Designing a small binder for CutA

A tryptophan on one strand of the target offers a broad aromatic face to a binder, at a site that also has tyrosines, prolines and several acidic side chains. The target is the divalent-cation tolerance protein CutA from Caulobacteraceae, and the binder is a helical miniprotein of 80 residues.

Target sequence: MSDVVLLYTTWPDAETAEAFAAEVVADRLAACANVLGAIRSVYRWQGAIERSVETPMLLKTSAAAAEALKARLVERHPYETPCVLALPVDRARSHAGFVDWILDEAVGPGEDAS

Starting binder: GKEEKLERLLSGFSELEKKKFRTKLRVYKRLYPEFRKEYIEEEGITDEDLLDELVWERAKRQFERKFAKKHIDVLEKFLQ

The two are predicted to dock like this:
């Protein structure tokens, strides 16, 4: 099982993605988030090819925090069927110090008392 | 006003559902001028009622993949 997990997510816009990122970084469910430039999505829906514009975000987290982060994503995401895909990180081929930092910062469930 | 209408339509929603709904409304407000411009420039449509209908139907197709039907139905009621 990978110690570090990268979540690929998509959002309606950068503002919504950034608000979520700030919440989960503050709660130590993710070490950091990258909100990317808008993308054009092409997909099949009910027999037709559809197109939309979305904002992708990468969330860098630990295996310890990943389940709580995923639960928060499902809870907070404005879509009922959101794009949330988990990708394992190859620790051996990653920068060790950066991996260690992610593991130190994304420690799993913490409750905001307020 | 329109805000009073929206609050009435959302009265049975939790605060989290209201927040998610308002994000979806913002998505529609962003799509509306873009889709409207395309219909005017590419199809030559200038009837405002028809433009509103066409824009909504196009946005609705996109929303059907992403939004719960409950929220789509409330959007439709709010918009007309």
């Amino acid at each position: 099982m990978s110690d570090v997990v990268l979540l690929y997510t998509t959002w309606p816009d950068a503002e919504t993605a950034e608000a979520f990122a700030a919440e989960v970084v503050a709660d130590r469910l993710a070490a950091c988030a990258n909100v990317l430039g808008a993308i054009r999505s092409v997909y099949r829906w009910q027999g037709a090819i559809e197109r939309s514009v979305e904002t992708p975000m990468l969330l860098k987290t630990s295996a310890a925090a990943a389940e709580a982060l995923k639960a928060r994503l499902v809870e907070r995401h404005p879509y009922e069927t959101p794009c949330v895909l988990a990708l394992p990180v190859d620790r051996a081929r990653s920068h060790a110090g950066f991996v260690d930092w992610i593991l130190d910062e994304a420690v799993g469930p913490g409750e905001d008392a307020s | 006003g329109k805000e009073e209408k929206l609050e009435r339509l959302l009265s049975g929603f939790s605060e989290l559902e209201k927040k998610k709904f308002r994000t979806k409304l913002r998505v529609y407000k962003r799509l509306y001028p873009e889709f409207r411009k395309e219909y005017i420039e590419e199809e030559g449509i200038t009837d405002e009622d028809l433009l509103d209908e066409l824009v909504w139907e196009r946005a609705k197709r996109q929303f059907e993949r992403k939004f719960a039907k409950k929220h789509i139905d409330v959007l439709e009621k709010f918009l007309q």

All structures and binding effects here come from computation, not experiment. Each mutant is built from, and compared with, the best design so far, called the incumbent. Substitutions are always in the binder.

Does the T23F, E64N, R65L, K66E mutant bind more tightly than the starting design? Prediction: No, less tightly. It cannot be placed reliably on the target. The binder's original Lys66 forms a salt bridge with the target's Glu54, so a glutamate there may be repelled, though any of the substitutions could contribute.

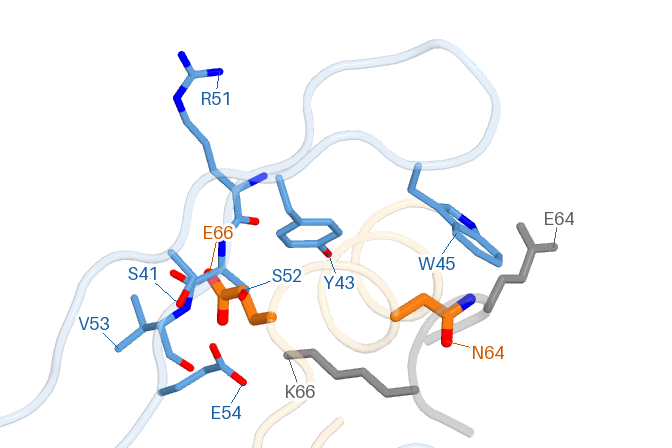
K66E and E64N, laid onto the earlier pose near the target's Trp45 and Glu54, with old side chains gray, new ones orange and target residues blue. Here and below, any dashes link polar atoms that lie close in one sampled model; the description keeps to bonds found in a majority of the models.

Can the E64D, F67I mutant out-bind the incumbent? Prediction: No, it falls short, and its position is uncertain. The binder's Glu64 rests against the target's Trp45, and its Phe67 against the target's Tyr79. Both replacements are smaller and may not reach as well.

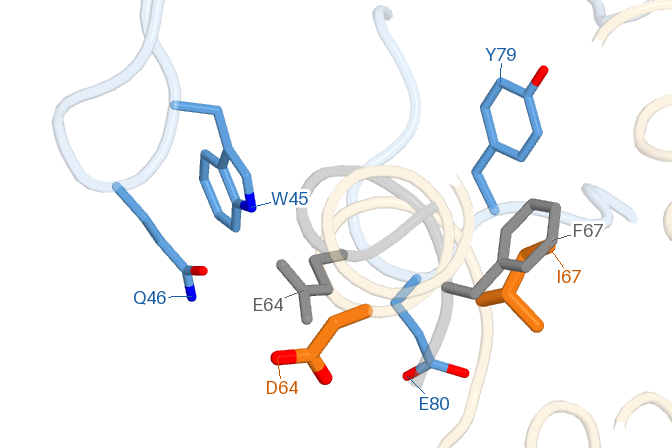
E64D and F67I with the target's Trp45 and Tyr79.

What is the expected binding outcome of L16R, R30M, Q62L and F67V? Prediction: Probably diminished binding, with no dependable binding mode. Methionine cannot reproduce the salt bridge from the binder's Arg30 to the target's Asp13, and valine removes the ring beside the target's Tyr79. Either loss could matter.

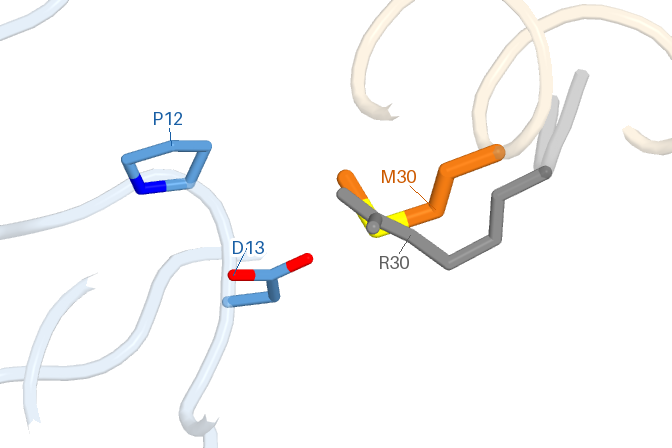
R30M with the target's Pro12 and Asp13.

Does the K24L, Q62R mutant bind more tightly than the incumbent? Prediction: Yes, more tightly, and it becomes the incumbent. In the binder's third helix, Arg62 keeps the contact with the target's Ser52 and adds a hydrogen bond to the backbone of Arg51. In the second helix, Leu24 gives up the lysine's bonds to the target's Pro78 and Glu80. Elsewhere, the binder's Ala68 lets go of Glu80, while its Phe67 gains the target's Pro12 and Pro78. Neither substitution can be credited alone.

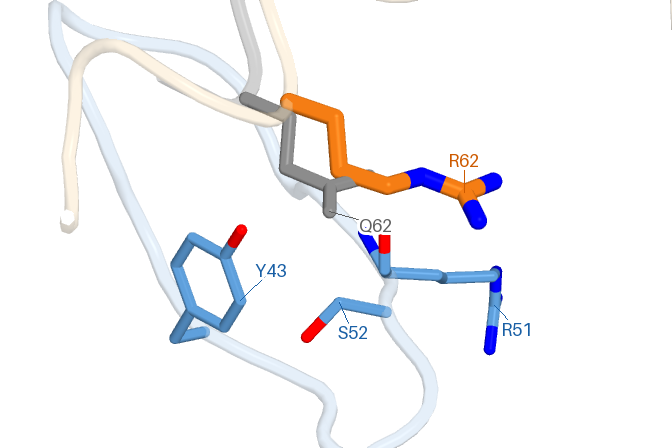
Q62R with the target's Arg51 and Ser52.

Can the T23S, R26L mutant out-bind the incumbent? Prediction: No, it falls far short and finds no convincing placement. The binder's Arg26 forms salt bridges with the target's Asp13 and Glu15 and a hydrogen bond with its Thr16, all impossible for leucine. Serine also removes a methyl group from the residue touching the target's Thr16 and Pro78.

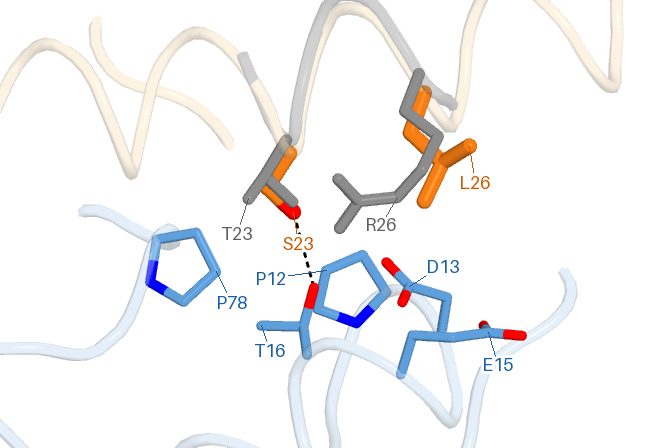
T23S and R26L with the target's Asp13, Glu15, Thr16 and Pro78.

What is the expected binding outcome of K20Y, T23W, R65V and K66T? Prediction: Probably much diminished binding, with the complex poorly defined. The binder's Lys20 hydrogen-bonds to the target's backbone at Glu75 and His77, and large rings may crowd that area. The short side chains at binder positions 65 and 66 may also fail to reach the target's Trp45 and Glu54.

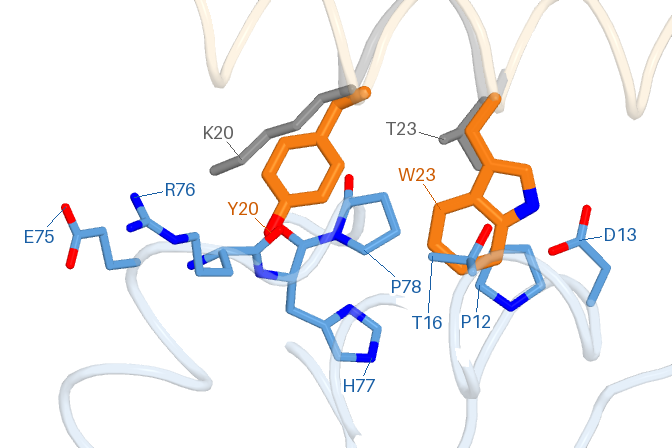
K20Y and T23W, laid onto the earlier pose near the target's Thr16, Glu75 and Pro78.

Does the K20E, R62N, E64L, K69Y mutant bind more tightly than the incumbent? Prediction: No, far less tightly, and no clear pose emerges. Binder positions 64 and 69 have little or no contact to lose. A likelier cause is glutamate replacing the binder's Lys20, since it cannot donate hydrogen bonds to the target's backbone carbonyls, or the shortening of the binder's Arg62.

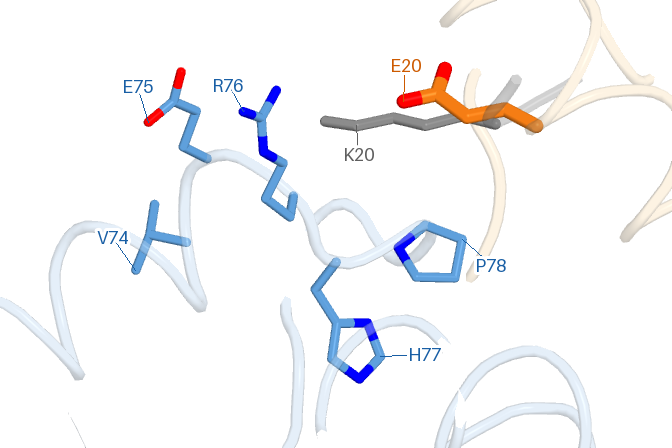
K20E with the target's Glu75, His77 and Pro78.

Can the L16K, K20G mutant out-bind the incumbent? Prediction: No, it falls well short, without a trustworthy placement. The binder's Leu16 and Lys20 both lie against the end of a target helix, at Glu75 and Arg76. Glycine removes the side chain that bonds there and may also loosen the binder's own helix.

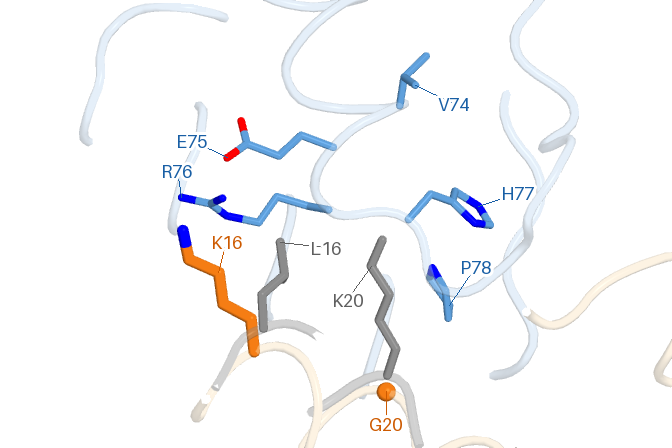
K20G and L16K with the target's Glu75, Arg76 and His77.

What is the expected binding outcome of L16R, R26F, R65Y and F67V? Prediction: Probably diminished binding, in a shifted pose. The binder's Phe26 touches the target's Thr16 but loses the arginine's salt bridges. Its Val67 keeps the target's Tyr79 without either proline, its Arg16 loses the target's Arg76, and its Tyr65 trades the target's Tyr43 for Gln46 and a backbone hydrogen bond to Trp45. The new contacts apparently do not repay the losses.

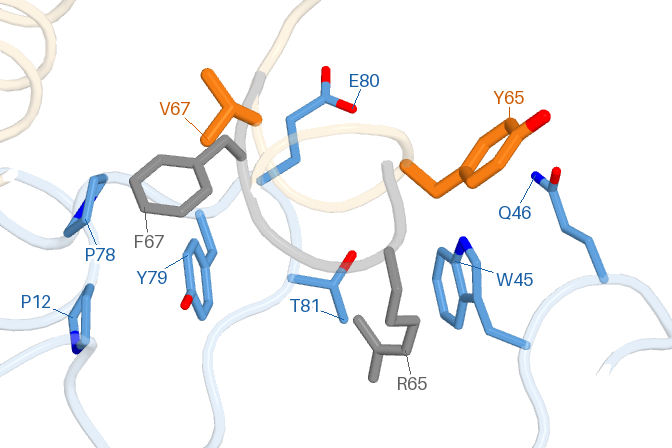
F67V and R65Y with the target's Trp45, Gln46, Pro78 and Tyr79.

Does the R26Y, R61K mutant bind more tightly than the incumbent? Prediction: No, much less tightly, and its docking is uncertain. The binder's Arg61 only grazes the target's Trp45, and lysine keeps the charge. Suspicion therefore falls on Tyr26, which cannot form salt bridges with the target's Asp13 and Glu15.

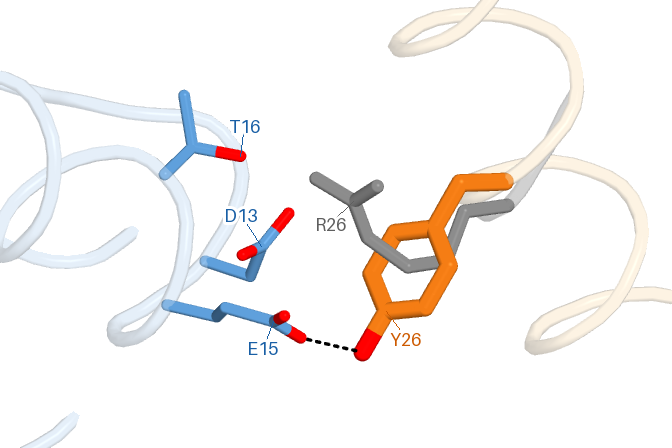
R26Y with the target's Asp13, Glu15 and Thr16.

Can the K66Y mutant out-bind the incumbent? Prediction: Yes, it can, and it is carried forward. The binder's Lys66 has a salt bridge to the target's Glu54, and tyrosine replaces this with a hydrogen bond. It keeps the hydrogen bond to the target's Ser52, the backbone pairing with Glu80 and the contacts with Tyr43 and Tyr79, and now also leans against Ser52. The ring probably fills this space better while its hydroxyl serves the polar neighbors. The gain comes even though the binder's Arg62 loses its bond to the target's Arg51.

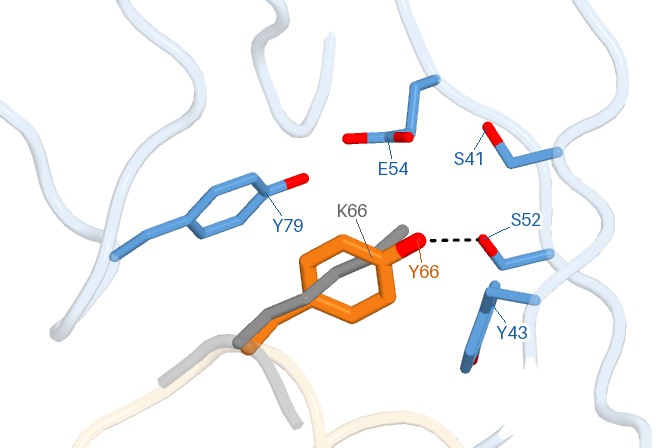
K66Y with the target's Tyr43, Ser52, Glu54 and Tyr79.

What is the expected binding outcome of R65L? Prediction: Probably much diminished binding. Leucine touches the target's Tyr43 and Trp45 just as arginine does, so those contacts do not explain the drop. Nearby, the binder's Tyr66 loses its hydrogen bond to the target's Glu54, and its Phe67 loses the target's Pro12, although its Arg62 regains the Arg51 bond. Arginine's flat, charged tip may suit the aromatic rings better and help seat its neighbors.

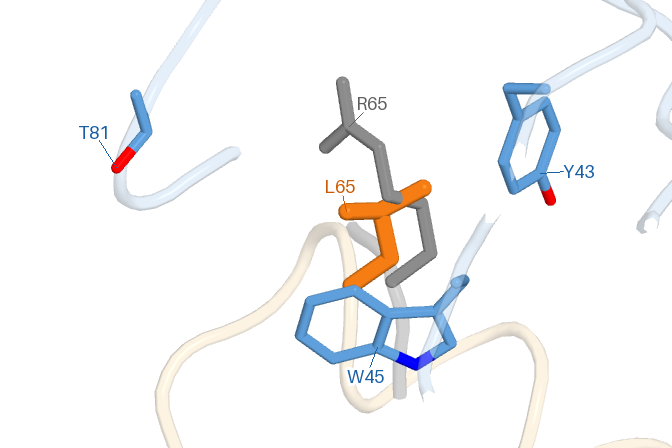
R65L with the target's Tyr43 and Trp45.

Does the R30H, F67L mutant bind more tightly than the incumbent? Prediction: No, far less tightly, with no reliable pose. Histidine, shorter and mostly neutral, is a poor stand-in for the binder's Arg30 opposite the target's Asp13. Leucine may also cover less of the target's Pro12, Pro78 and Tyr79 than phenylalanine does.

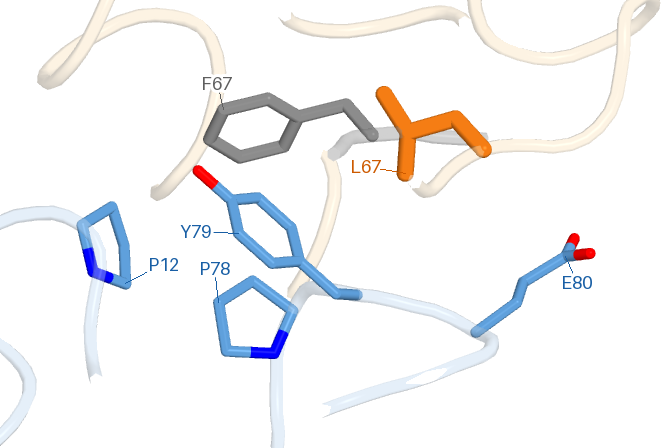
F67L with the target's Pro12, Pro78 and Tyr79.

Can the L16N, T23V mutant out-bind the incumbent? Prediction: Yes, it can, and it takes over as incumbent. The binder's Asn16 exchanges leucine's nonpolar contacts for a hydrogen bond to the backbone of the target's Glu75. The binder's Val23 touches the target's Pro12 and Thr16 as well as Pro78, so swapping a hydroxyl for a methyl seems to suit this largely nonpolar patch. Either substitution, or both, may bring the gain.

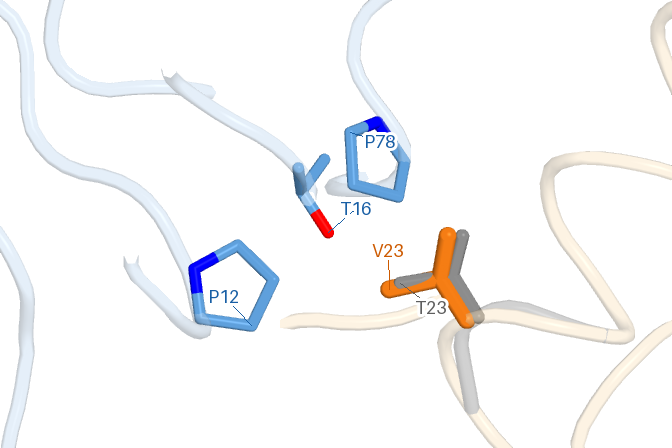
T23V with the target's Pro12, Thr16 and Pro78.

What is the expected binding outcome of V23T and F67L? Prediction: Probably greatly diminished binding. The binder's Thr23 loses the target's Pro12, and its Leu67 keeps Tyr79 but neither proline. The neighboring Tyr66 also comes away from the target's Tyr43 and Ser52. Positions 23 and 67 appear to cover the prolines together, and a new contact from the binder's Val27 to Pro12 does not compensate.

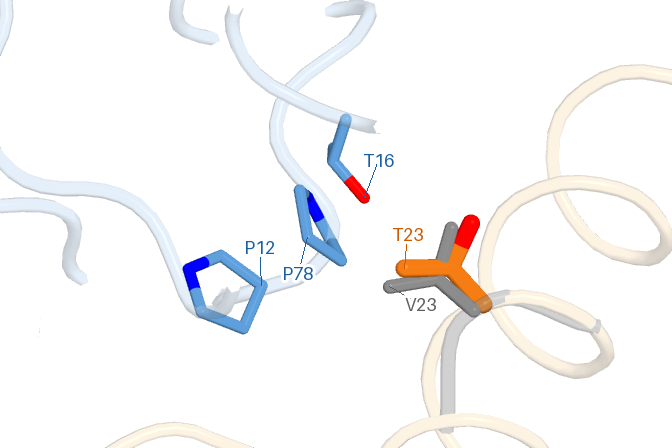
V23T with the target's Pro12, Thr16 and Pro78.

Does the K20H, R26L mutant bind more tightly than the incumbent? Prediction: No, much less tightly. The binder's His20 still bonds to the target's backbone, at Arg76 and His77, but Leu26 loses all steady contact with the target. Losing the salt bridges to the target's Asp13 and Glu15 is the likelier cost, though the binder's Asn16 also drops its hydrogen bond.

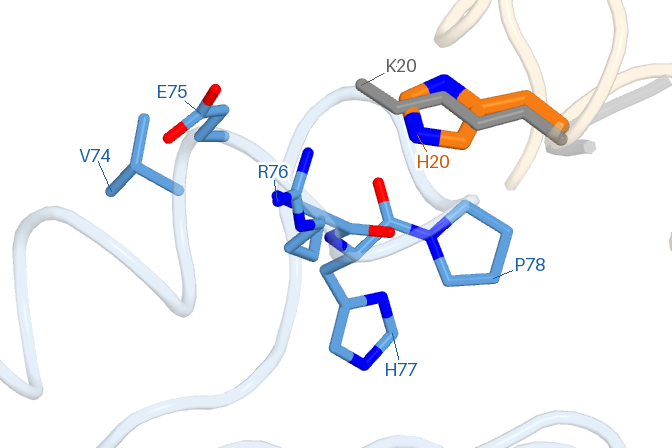
K20H with the target's Arg76, His77 and Pro78.

Can the K20Q, Y66R mutant out-bind the incumbent? Prediction: No, it falls short. The binder's Gln20 keeps lysine's backbone hydrogen bonds but lies against less of the target. Its Arg66 restores a salt bridge to the target's Glu54 and reaches the backbone of Thr81, yet leaves Tyr43 and Ser52. As with K66Y, this suggests that fit matters more than charge at position 66.

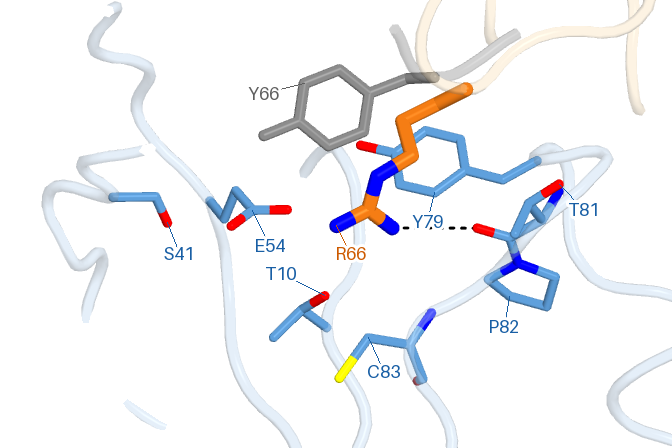
Y66R with the target's Glu54, Tyr79 and Thr81.

What is the expected binding outcome of K19E, E64Q, F67Y and A68H? Prediction: Probably improved binding, so all of them are kept. The binder's His68 settles against the target's Glu80, which alanine only brushes. Its Tyr67 keeps a ring on the target's Pro78 and Tyr79 but loses Pro12, while Glu19 and Gln64 remain peripheral. The binder's Asn16 gains a hydrogen bond to the target's Arg76, and its Lys20 loses one to His77. These mixed changes single out no cause.

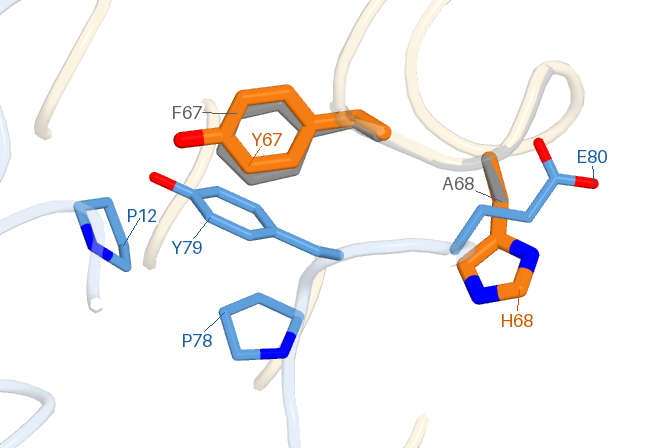
F67Y and A68H with the target's Pro78, Tyr79 and Glu80.

Does the K20R, V23N, R62Q, Y67S mutant bind more tightly than the incumbent? Prediction: No, far less tightly, and it cannot be positioned with confidence. The binder's Val23 and Tyr67 both cover the target's Pro78. Replacing them with small polar residues plausibly undoes that packing, though the other substitutions may contribute.

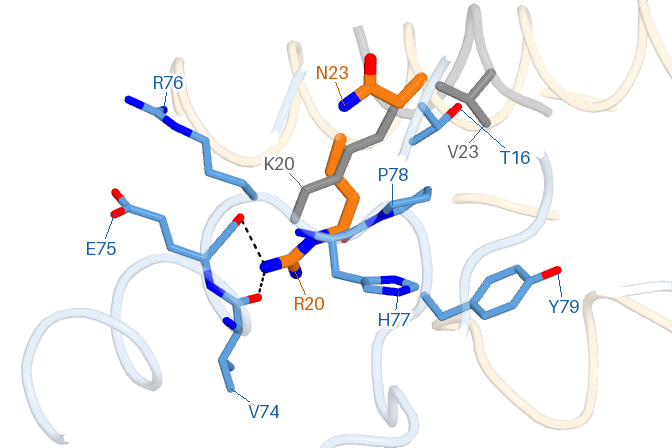
K20R and V23N with the target's Thr16, Glu75 and Pro78.

The best design overall carries L16N, K19E, T23V, K24L, Q62R, E64Q, K66Y, F67Y and A68H. It is predicted to bind far better than the start, with a confidently modelled interface.

Final binder: GKEEKLERLLSGFSENEKEKFRVLLRVYKRLYPEFRKEYIEEEGITDEDLLDELVWERAKRRFQRYYHKKHIDVLEKFLQ

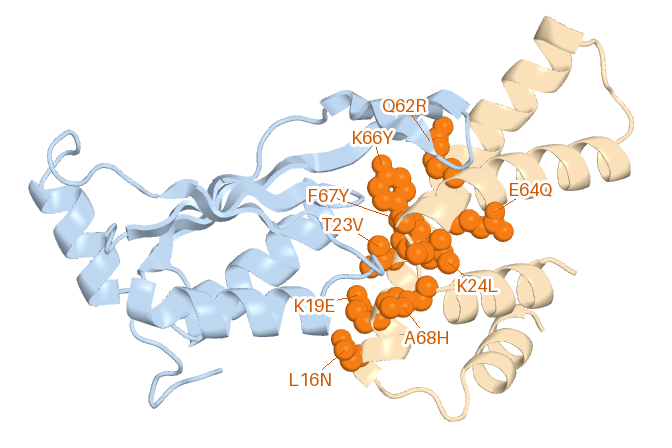
The final complex, with the target pale blue, the binder pale orange and side chains that differ from the start as orange spheres.

What does this target want from a binder? On the binder's second helix, the predictions favor arginines at 26 and 30 facing the target's Asp13 and Glu15, and a compact nonpolar valine at 23 against its Pro12, Thr16 and Pro78. Hydrogen-bond donors, asparagine at 16 and lysine at 20, suit the target's backbone around Glu75.

On the binder's third helix and the following loop, they favor arginine at 65 against the target's Tyr43 and Trp45, tyrosine at 66 among its Tyr43, Ser52, Glu54 and Tyr79, and an aromatic ring at 67 over its Pro78 and Tyr79. The binder's Arg61, Arg62 and His68 add contacts with the target's Glu50, Ser52 and Glu80, respectively.

The predictions argue against leucine at binder position 65, removing the positive charge at 26 or 30, replacing Lys20, and putting a nonaromatic residue at 67. Only the preferences at 65 and 66 rest on single substitutions; the rest are inferred from combined changes.